Student: This site makes two demands at once. Its helices show greasy side chains interleaved with polar and charged ones, and a flexible leading segment lies alongside. A binder has to cover the grease without stranding the polar groups. What are the two chains?

Tutor: The target is a HEAT repeat domain-containing protein, perhaps only one domain of it, and the binder is a nanobody. Both are numbered sequentially along the chain shown, not by an antibody scheme. The structures and the outcomes alike are computed, not measured, so real binding may differ.

Student: Here are the sequences we start from.
Target: MLSYFTDELPPAIQSVIQSPAGTTFEQIANQAVSALTMLDSPDVQSTAGQSVLVFLQGRGDSRQQEFVDRALQVMDKFPNYPRPRAAVALQALKTLAQKAS
Starting nanobody, the first baseline: QVQLQESGGGSVQAGGSLKLSCAASGRTLSRYAIGWFRQAPGQDREFVATIDKSGSTKYADSVKGRFTISRDNAKNTGYLQMNSLKPEDTAVYYCAAGIIDYSGTRFVALYWGQGTQVTVSS

Here is the predicted structure of the unmutated complex.
Amino acid sequence: MLSYFTDELPPAIQSVIQSPAGTTFEQIANQAVSALTMLDSPDVQSTAGQSVLVFLQGRGDSRQQEFVDRALQVMDKFPNYPRPRAAVALQALKTLAQKAS
Amino acid sequence: QVQLQESGGGSVQAGGSLKLSCAASGRTLSRYAIGWFRQAPGQDREFVATIDKSGSTKYADSVKGRFTISRDNAKNTGYLQMNSLKPEDTAVYYCAAGIIDYSGTRFVALYWGQGTQVTVSS
Repeated sequence: MLSYFTDELPPAIQSVIQSPAGTTFEQIANQAVSALTMLDSPDVQSTAGQSVLVFLQGRGDSRQQEFVDRALQVMDKFPNYPRPRAAVALQALKTLAQKAS
Repeated sequence: QVQLQESGGGSVQAGGSLKLSCAASGRTLSRYAIGWFRQAPGQDREFVATIDKSGSTKYADSVKGRFTISRDNAKNTGYLQMNSLKPEDTAVYYCAAGIIDYSGTRFVALYWGQGTQVTVSS
């Protein structure tokens, strides 16, 4: 039985991962936190959070990129566990959103 | 943003071969899983194959042994080699860049290509 499917991300998350090049790293992270906190399902939160973190890869300065990469690595330690994955993604994005100087 | 462009589609007789390409611009594909999907008229879009970031592959039962998905991160391109083509393989083929979900069983497409037509005549 084939089990791979395409799923539609929540509209707010779709908007975040299509942010234009001029949108700052912190703006993207902040928008993602707002969108993620409105979701009811750890399943959806985990997938949405992962999608935003992957989108943030290659943006920002080298410390921000290293932080994003580490957050994704931590999520990978919880295969099949959406609640801890969602928690890691949300906390990482909150930290990234608060990097105003 | 990732922009994806498929190429390599066309018409071929049953038993023939085609190789599809999925070239990406804007961002590197190396951070994404690559998926191939197809859609015949009046049908839902159907999973064909995926290759994850590490190179691990999965195939629909209908194409196993005939199709091979691959990626070349240096060229920022994914490929679908299609051999032993049958008329039922006729469809528009789409590539997608995405993630494999936490369960490892769902491909979540983040960006889609525009599609390339494959027609297999008997």

Student: The first mutant carries Y102F and F107H, both in CDR3. How does it do?

Tutor: It scores far below the baseline, which stays. In the baseline, Tyr102 hydrogen-bonds to the target's Asp43 and packs against Asp43, Asn80, Pro82 and Arg85, while the backbones of Phe107 and the target's Phe5 are hydrogen-bonded. The model places neither new residue with confidence, so there are no new contacts to read. Phenylalanine lacks the hydroxyl that tyrosine can offer Asp43, which may contribute, but the two mutations can't be separated.

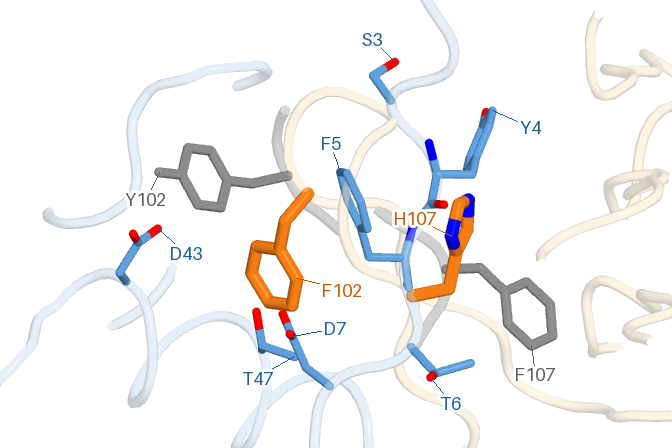
Y102F and F107H laid onto the earlier design's pose, with old side chains gray, new ones orange, and target residues including Phe5 and Asp43 blue. The close-ups each come from a single predicted structure, whose polar contacts are dashed; the text goes by what most predictions agree on, which may be fewer bonds.

Student: Next come two CDR2 mutations, T50R and K58N. What happens?

Tutor: The modelled interface improves, and this mutant becomes the baseline. The contacts don't explain why. Thr50 was merely near the target's Tyr4, and Arg50 finds no lasting partner. Lys58 packed against Tyr4, and Asn58 lets go of it. Elsewhere, Arg45 gains packing on the target's Phe5 and Trp112 loses its contact with Thr6.

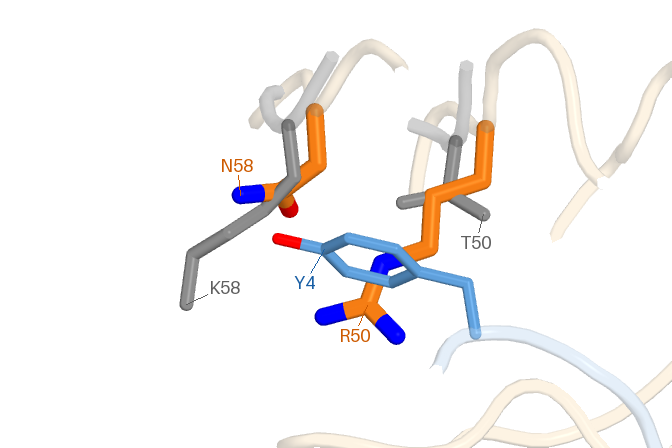
T50R and K58N near the target's Tyr4.

Student: Now V108I and Y111F, both in CDR3. Is the mutant above or below?

Tutor: Far below, so the baseline holds. Val108 sits against the target's Leu9 and Thr47. Tyr111 packs on Ile17 and its side chain hydrogen-bonds to that residue's backbone. In the mutant, neither position is modelled confidently. Phenylalanine can't make tyrosine's side-chain hydrogen bond, a possible part of the cost, though V108I may matter as much.

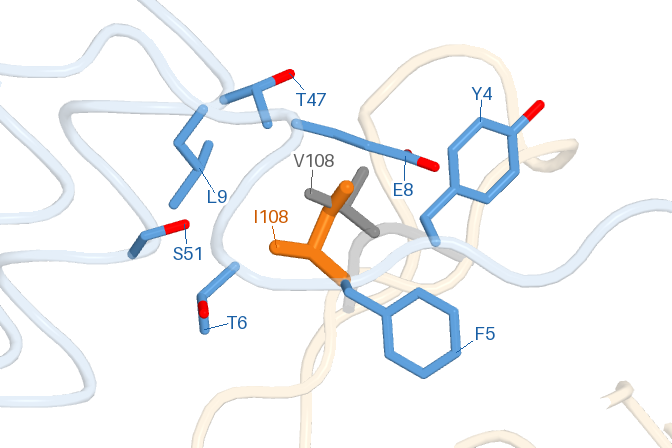
V108I beside target residues including Leu9 and Thr47.

Student: What about R31H in CDR1 with R50T in CDR2, which puts the starting threonine back?

Tutor: This pair is predicted to improve binding, and it is carried forward. Arg31 only packed on the target's Gln57; His31 packs there and hydrogen-bonds to it too. Thr50 now rests on Leu2, where Arg50 had no stable contact. Ile99 also gains Val54, and Phe107 gains a backbone pairing with Ser3, while Phe37 loses Phe5. Histidine is both aromatic and polar, which plausibly suits Gln57, but the gain belongs to the pair.

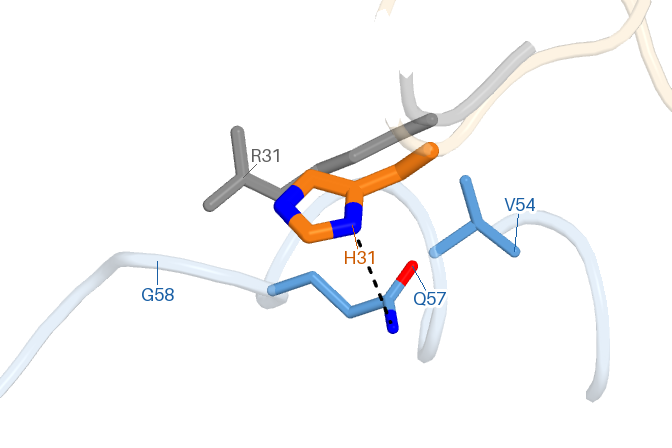
R31H near the target's Val54, Gln57 and Gly58.

Student: And H31N together with A109V in CDR3?

Tutor: The mutant scores below the baseline and is dropped. Asn31 keeps both the hydrogen bond and the packing on the target's Gln57. Ala109 was only close to Phe5 and Thr6, and Val109 is only close to Thr6 and Asp7. Phe47 even gains Tyr4. Nothing in these contacts accounts for the drop.

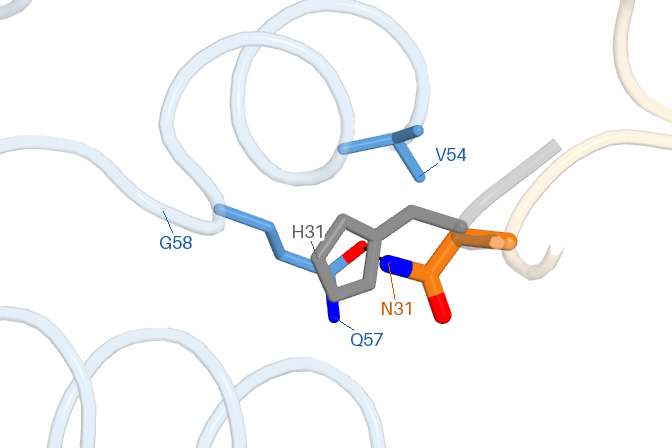
H31N near the target's Val54, Gln57 and Gly58.

Student: Then Y32F in CDR1 and T50F in CDR2?

Tutor: The score is practically unchanged, so the baseline stays. Phe32 packs on the target's Val54 just as Tyr32 did; since the hydroxyl had no listed partner, losing it may cost little. Phe50 gives up Thr50's contact with Leu2. Around them, Phe37 gains Phe5, Phe47 gains Ser3 and Arg106 gains Tyr4, while His31 loses its hydrogen bond to Gln57 and Phe107 its backbone pairing with Ser3.

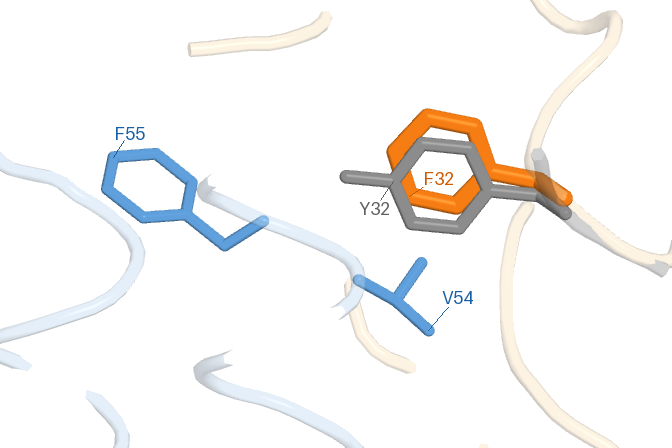
Y32F near the target's Val54 and Phe55.

Student: The next mutant combines T50I with I99P, in CDR2 and CDR3. Does it hold up?

Tutor: No, the modelled interface deteriorates sharply, and the baseline is kept. Ile99 lies against the target's Gln50, Ser51 and Val54, and Thr50 against Leu2. Neither replacement gets a trustworthy position. Proline offers less greasy surface than isoleucine, which could weaken the cover over Val54, but T50I changed at the same time.

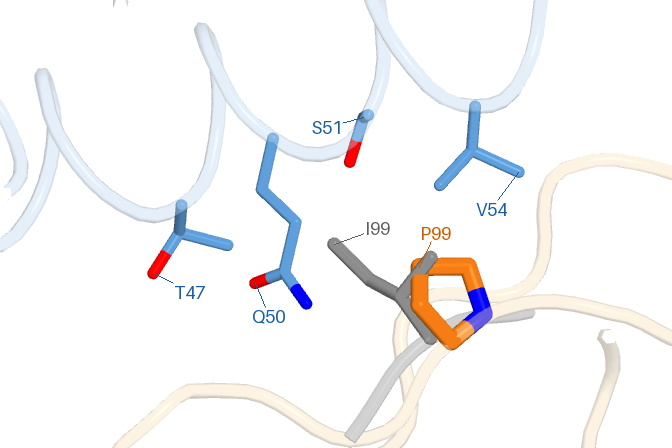
I99P beside the target's Thr47, Gln50, Ser51 and Val54.

Student: What do T105G and Y111E do, both in CDR3?

Tutor: They leave the mutant far below the baseline, which stands. Gly105 keeps the backbone pairing with the target's Ser3. Glu111, however, makes no stable contact, so Tyr111's side-chain hydrogen bond to the backbone of Ile17 is gone. His31 also loses its hydrogen bond to Gln57, and Tyr102 its packing on Asp43 and Asn80; Asp101 gains a hydrogen bond to Thr47. A negative charge probably suits the surroundings of Ile17 poorly.

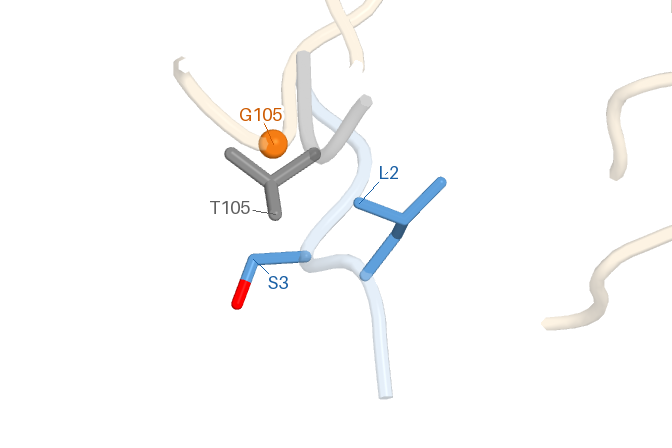
T105G near the target's Leu2 and Ser3, with the old binder laid onto the new pose.

Student: Three mutations come next: H31Y in CDR1, with Y102W and L110F in CDR3. What is the verdict?

Tutor: The trio scores above the baseline and replaces it. Tyr31 still packs on the target's Gln57 but gives up the hydrogen bond. Trp102 retains Asp43, Asn80, Pro82 and Arg85 and adds Ser46, its side chain now bonding to Asp43's backbone. Phe110 trades Leu9 for Val54 while keeping Ile17 and Ser51. There are losses too, among them Tyr111's hydrogen bond to Ile17's backbone. Tryptophan's larger aromatic surface may help, but no single mutation can claim the gain.

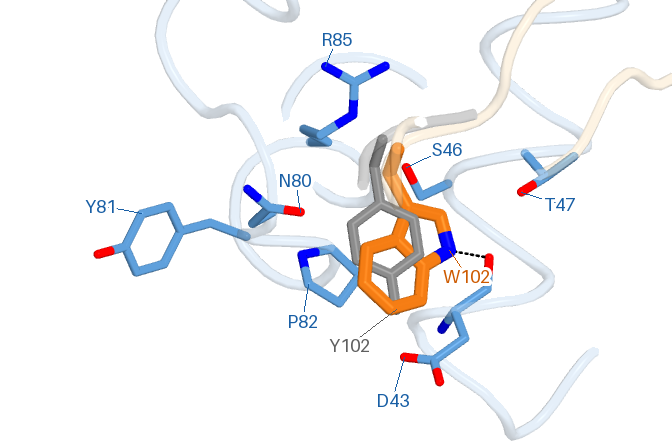
Y102W among target residues including Asp43, Ser46, Asn80, Pro82 and Arg85.

Student: How does Y31H fare with I100Q, the latter in CDR3?

Tutor: It is predicted to impair binding, so Tyr31 and Ile100 remain. His31 regains the hydrogen bond to the target's Gln57. Gln100 still packs on Tyr4, and its backbone still bonds to Gln50. The losses fall elsewhere: Arg27's bond to Phe55's backbone, Trp102's backbone pairing with Asn80, and Phe110's packing on Val54. Glutamine is more polar than isoleucine and may suit Tyr4 less well, but that is a guess.

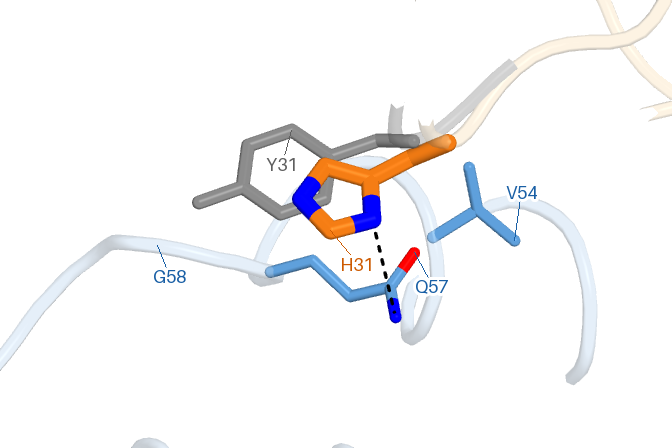
Y31H near the target's Val54, Gln57 and Gly58.

Student: And R27L in CDR1, with D101T and T105V in CDR3?

Tutor: This mutant falls far below the baseline and is set aside. Arg27 reaches the backbones of the target's Phe55 and Gln57 and packs on Arg59 despite the like charge; Leu27 holds nothing. Thr101 is only near Thr47, where Asp101 packed. Val105, like Thr105, is merely close to the leading segment. Trp102 also loses Ser46 and its hydrogen bonds to Asp43 and Asn80. Leucine can't replace arginine's hydrogen bonds, but the drop can't be assigned to one mutation.

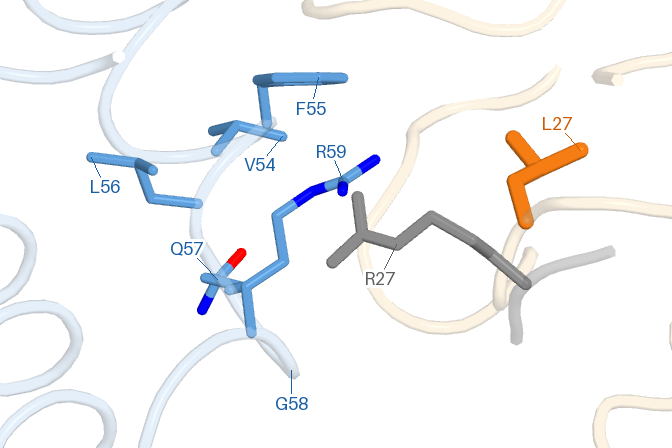
R27L near target residues including Phe55, Gln57 and Arg59.

Student: Next are T105M and F110H, both in CDR3. Where does the score go?

Tutor: Up: the modelled interface improves and this becomes the baseline. Met105 packs on the target's Leu2, which Thr105 only neared. His110 keeps Ile17 and Ser51 and adds a hydrogen bond to Ser51, at the price of Val54. Arg27 gains Val54's backbone and packing on Phe55, and Val108 regains Thr47, while Asp101 loses it. Methionine's longer greasy chain is a sensible match for Leu2, though the two mutations share the credit.

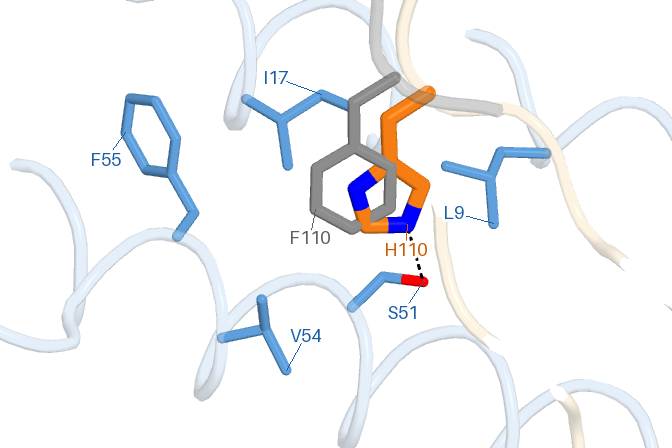
F110H among target residues including Ile17, Ser51 and Val54.

Student: What if R27D in CDR1 joins V108S in CDR3?

Tutor: The score drops a long way, and the baseline survives. Asp27 loses the hydrogen bonds to the backbones of the target's Val54, Phe55 and Gln57 and merely sits near Arg59, with no salt bridge modelled despite the opposite charges. Ser108 no longer packs on Leu9 and Thr47. Small gains by Tyr31, Ile99 and Asp101 don't compensate. Serine, smaller and more polar than valine, is likely a poorer partner for Leu9.

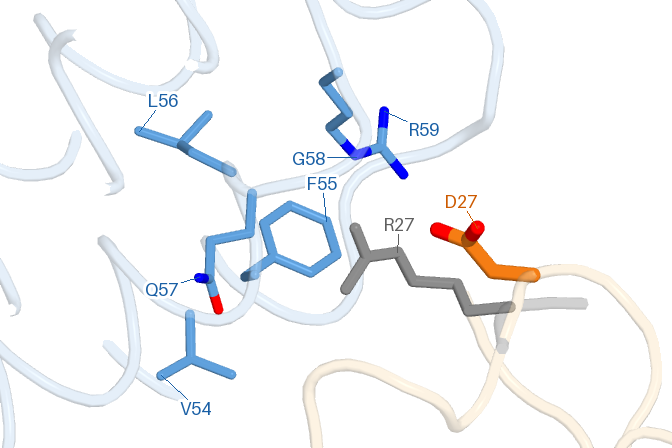
R27D near target residues including Phe55, Gln57 and Arg59.

Student: Another triple: Y32D in CDR1, with A109S and H110K in CDR3?

Tutor: It scores far below the baseline, which is retained. Tyr32 had packed on the target's Val54, Ala109 had sat close to Asp7, and His110 had packed on Ile17 and Ser51 with a hydrogen bond to Ser51. None of the three new residues is placed reliably. Aspartate would put a charge by greasy Val54, a likely handicap, but the triple can't be untangled.

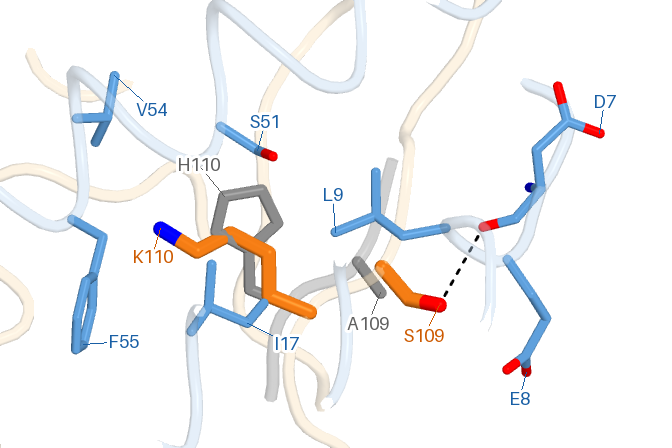
H110K and A109S among target residues including Asp7, Ile17 and Ser51.

Student: Does R27M with T50F, in CDR1 and CDR2, change anything?

Tutor: Hardly: it scores level with the baseline, which is kept. Yet Met27 abandons all of Arg27's contacts, including the hydrogen bonds to the backbones of the target's Val54, Phe55 and Gln57. Phe50 packs on Tyr4 as Thr50 does. Tyr31 gains Gly58 and Ile99 gains Thr47. Removing a positive charge near Arg59 may offset part of the loss.

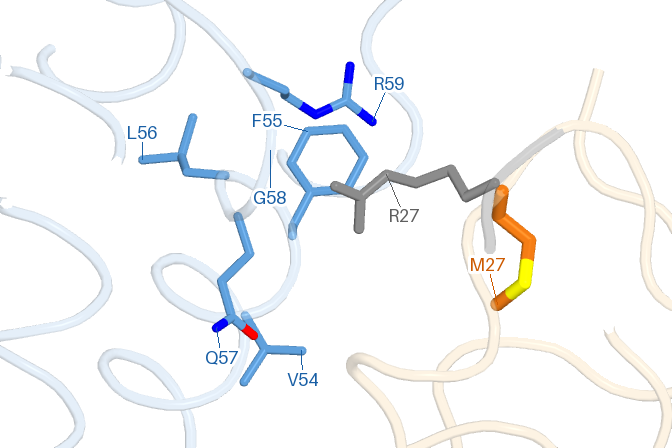
R27M near target residues including Val54, Phe55, Gln57 and Arg59.

Student: Now R27Y in CDR1, with F107H and Y111M in CDR3?

Tutor: The modelled interface deteriorates badly, so nothing is carried over. Tyr27 only approaches the target's Arg59. His107 actually gains, pairing through its backbone with Ser3 as well as Phe5 and packing on Tyr4 and Phe5. Met111, though, has no stable contact, and it can't supply Tyr111's side-chain hydrogen bond to Ile17's backbone. That loss may weigh heavily, with the usual caution about combined mutations.

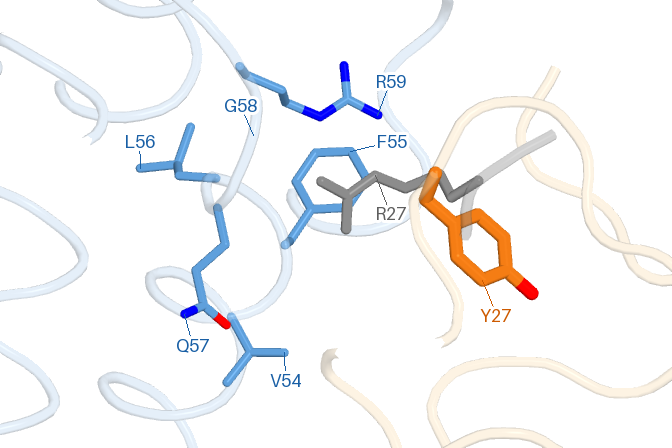
R27Y near target residues including Phe55, Gln57 and Arg59.

Student: And Y32L in CDR1 with F107Y in CDR3?

Tutor: The pair scores below the baseline and isn't adopted. Leu32 is only close to the target's Val54, where Tyr32 packs. Tyr107 keeps the backbone pairing with Phe5 and adds one with Asp7. Tyr31 gains Gly58, but Arg27 loses Phe55. Leucine lacks the aromatic face that tyrosine lays on Val54, a plausible reason for the drop.

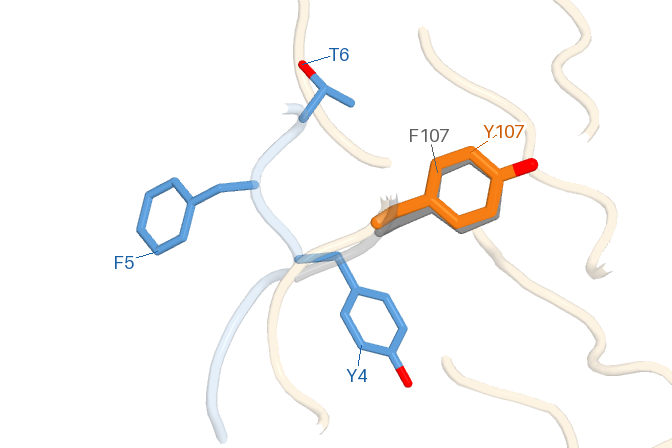
F107Y near the target's Tyr4, Phe5 and Thr6.

Student: What about I99W and G104T, both in CDR3?

Tutor: Binding is predicted to be impaired, and the baseline stays. Trp99 makes more contacts than Ile99: it keeps the target's Gln50, Ser51 and Val54, adds Thr47 and hydrogen-bonds to Ser51. Thr104, like Gly104, is just near Tyr4. But Ile100's backbone loses Gln50, Trp102 loses its bond to Asp43's backbone, and Arg27 loses Phe55. Tryptophan's bulk may disturb its neighbors.

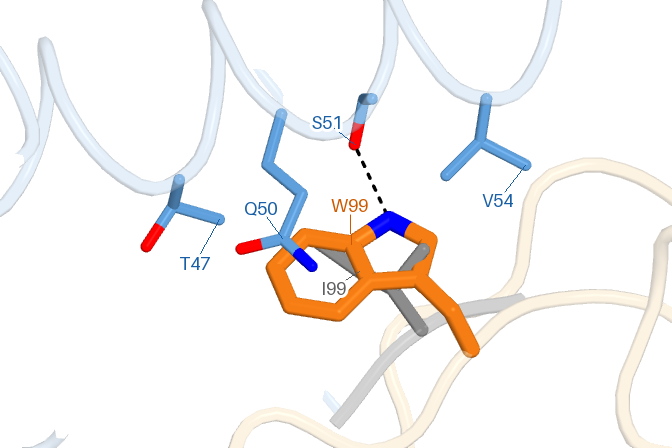
I99W among the target's Thr47, Gln50, Ser51 and Val54.

Student: Which design stands at the end?

Tutor: The mutant that brought in T105M and F110H. It scores far above the starting design, and its interface is modelled with confidence. Relative to the start it carries R31Y, K58N, Y102W, T105M and L110H.
Final nanobody: QVQLQESGGGSVQAGGSLKLSCAASGRTLSYYAIGWFRQAPGQDREFVATIDKSGSTNYADSVKGRFTISRDNAKNTGYLQMNSLKPEDTAVYYCAAGIIDWSGMRFVAHYWGQGTQVTVSS

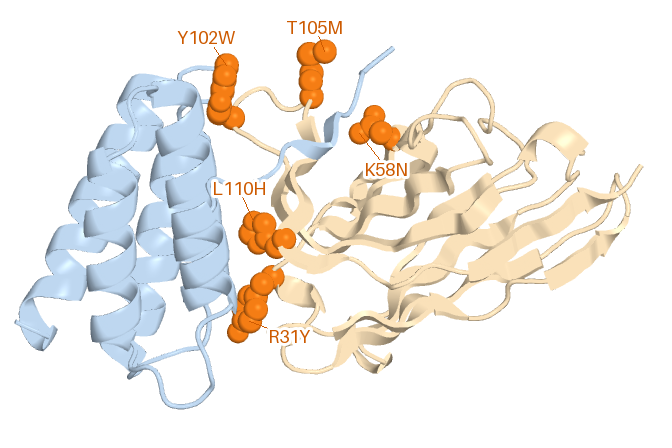
The whole final complex, target pale blue and binder pale orange, with side chains that differ from the start as orange spheres.

Student: So what does this target want from a binder?

Tutor: The predictions favor a CDR3 that does most of the work. Position 102 favors a large aromatic, with tryptophan in the best design, against Asp43, Asn80, Pro82 and Arg85. Position 99 favors isoleucine over Gln50, Ser51 and Val54, since proline and tryptophan both came with losses. Valine at 108 suits Leu9 and Thr47. Tyrosine at 111 looks hard to replace: phenylalanine, glutamate and methionine all appeared in steep drops. Methionine at 105, for Leu2, and histidine at 110, for Ile17 and Ser51, rose together.

In CDR1, position 32 wants an aromatic on Val54; phenylalanine was tolerated, leucine and aspartate were not. Tyrosine at 31 serves Gln57 in the best design. Arginine at 27 makes many contacts, yet methionine scored level, so it may not be essential. Position 50 seems forgiving.

What to avoid, then, is charge at 32, 110 or 111, proline at 99, and serine at 108. Almost every one of these lessons comes from combined mutations, so treat them as leads to test one at a time. And more contacts don't guarantee a better score, as I99W with G104T shows.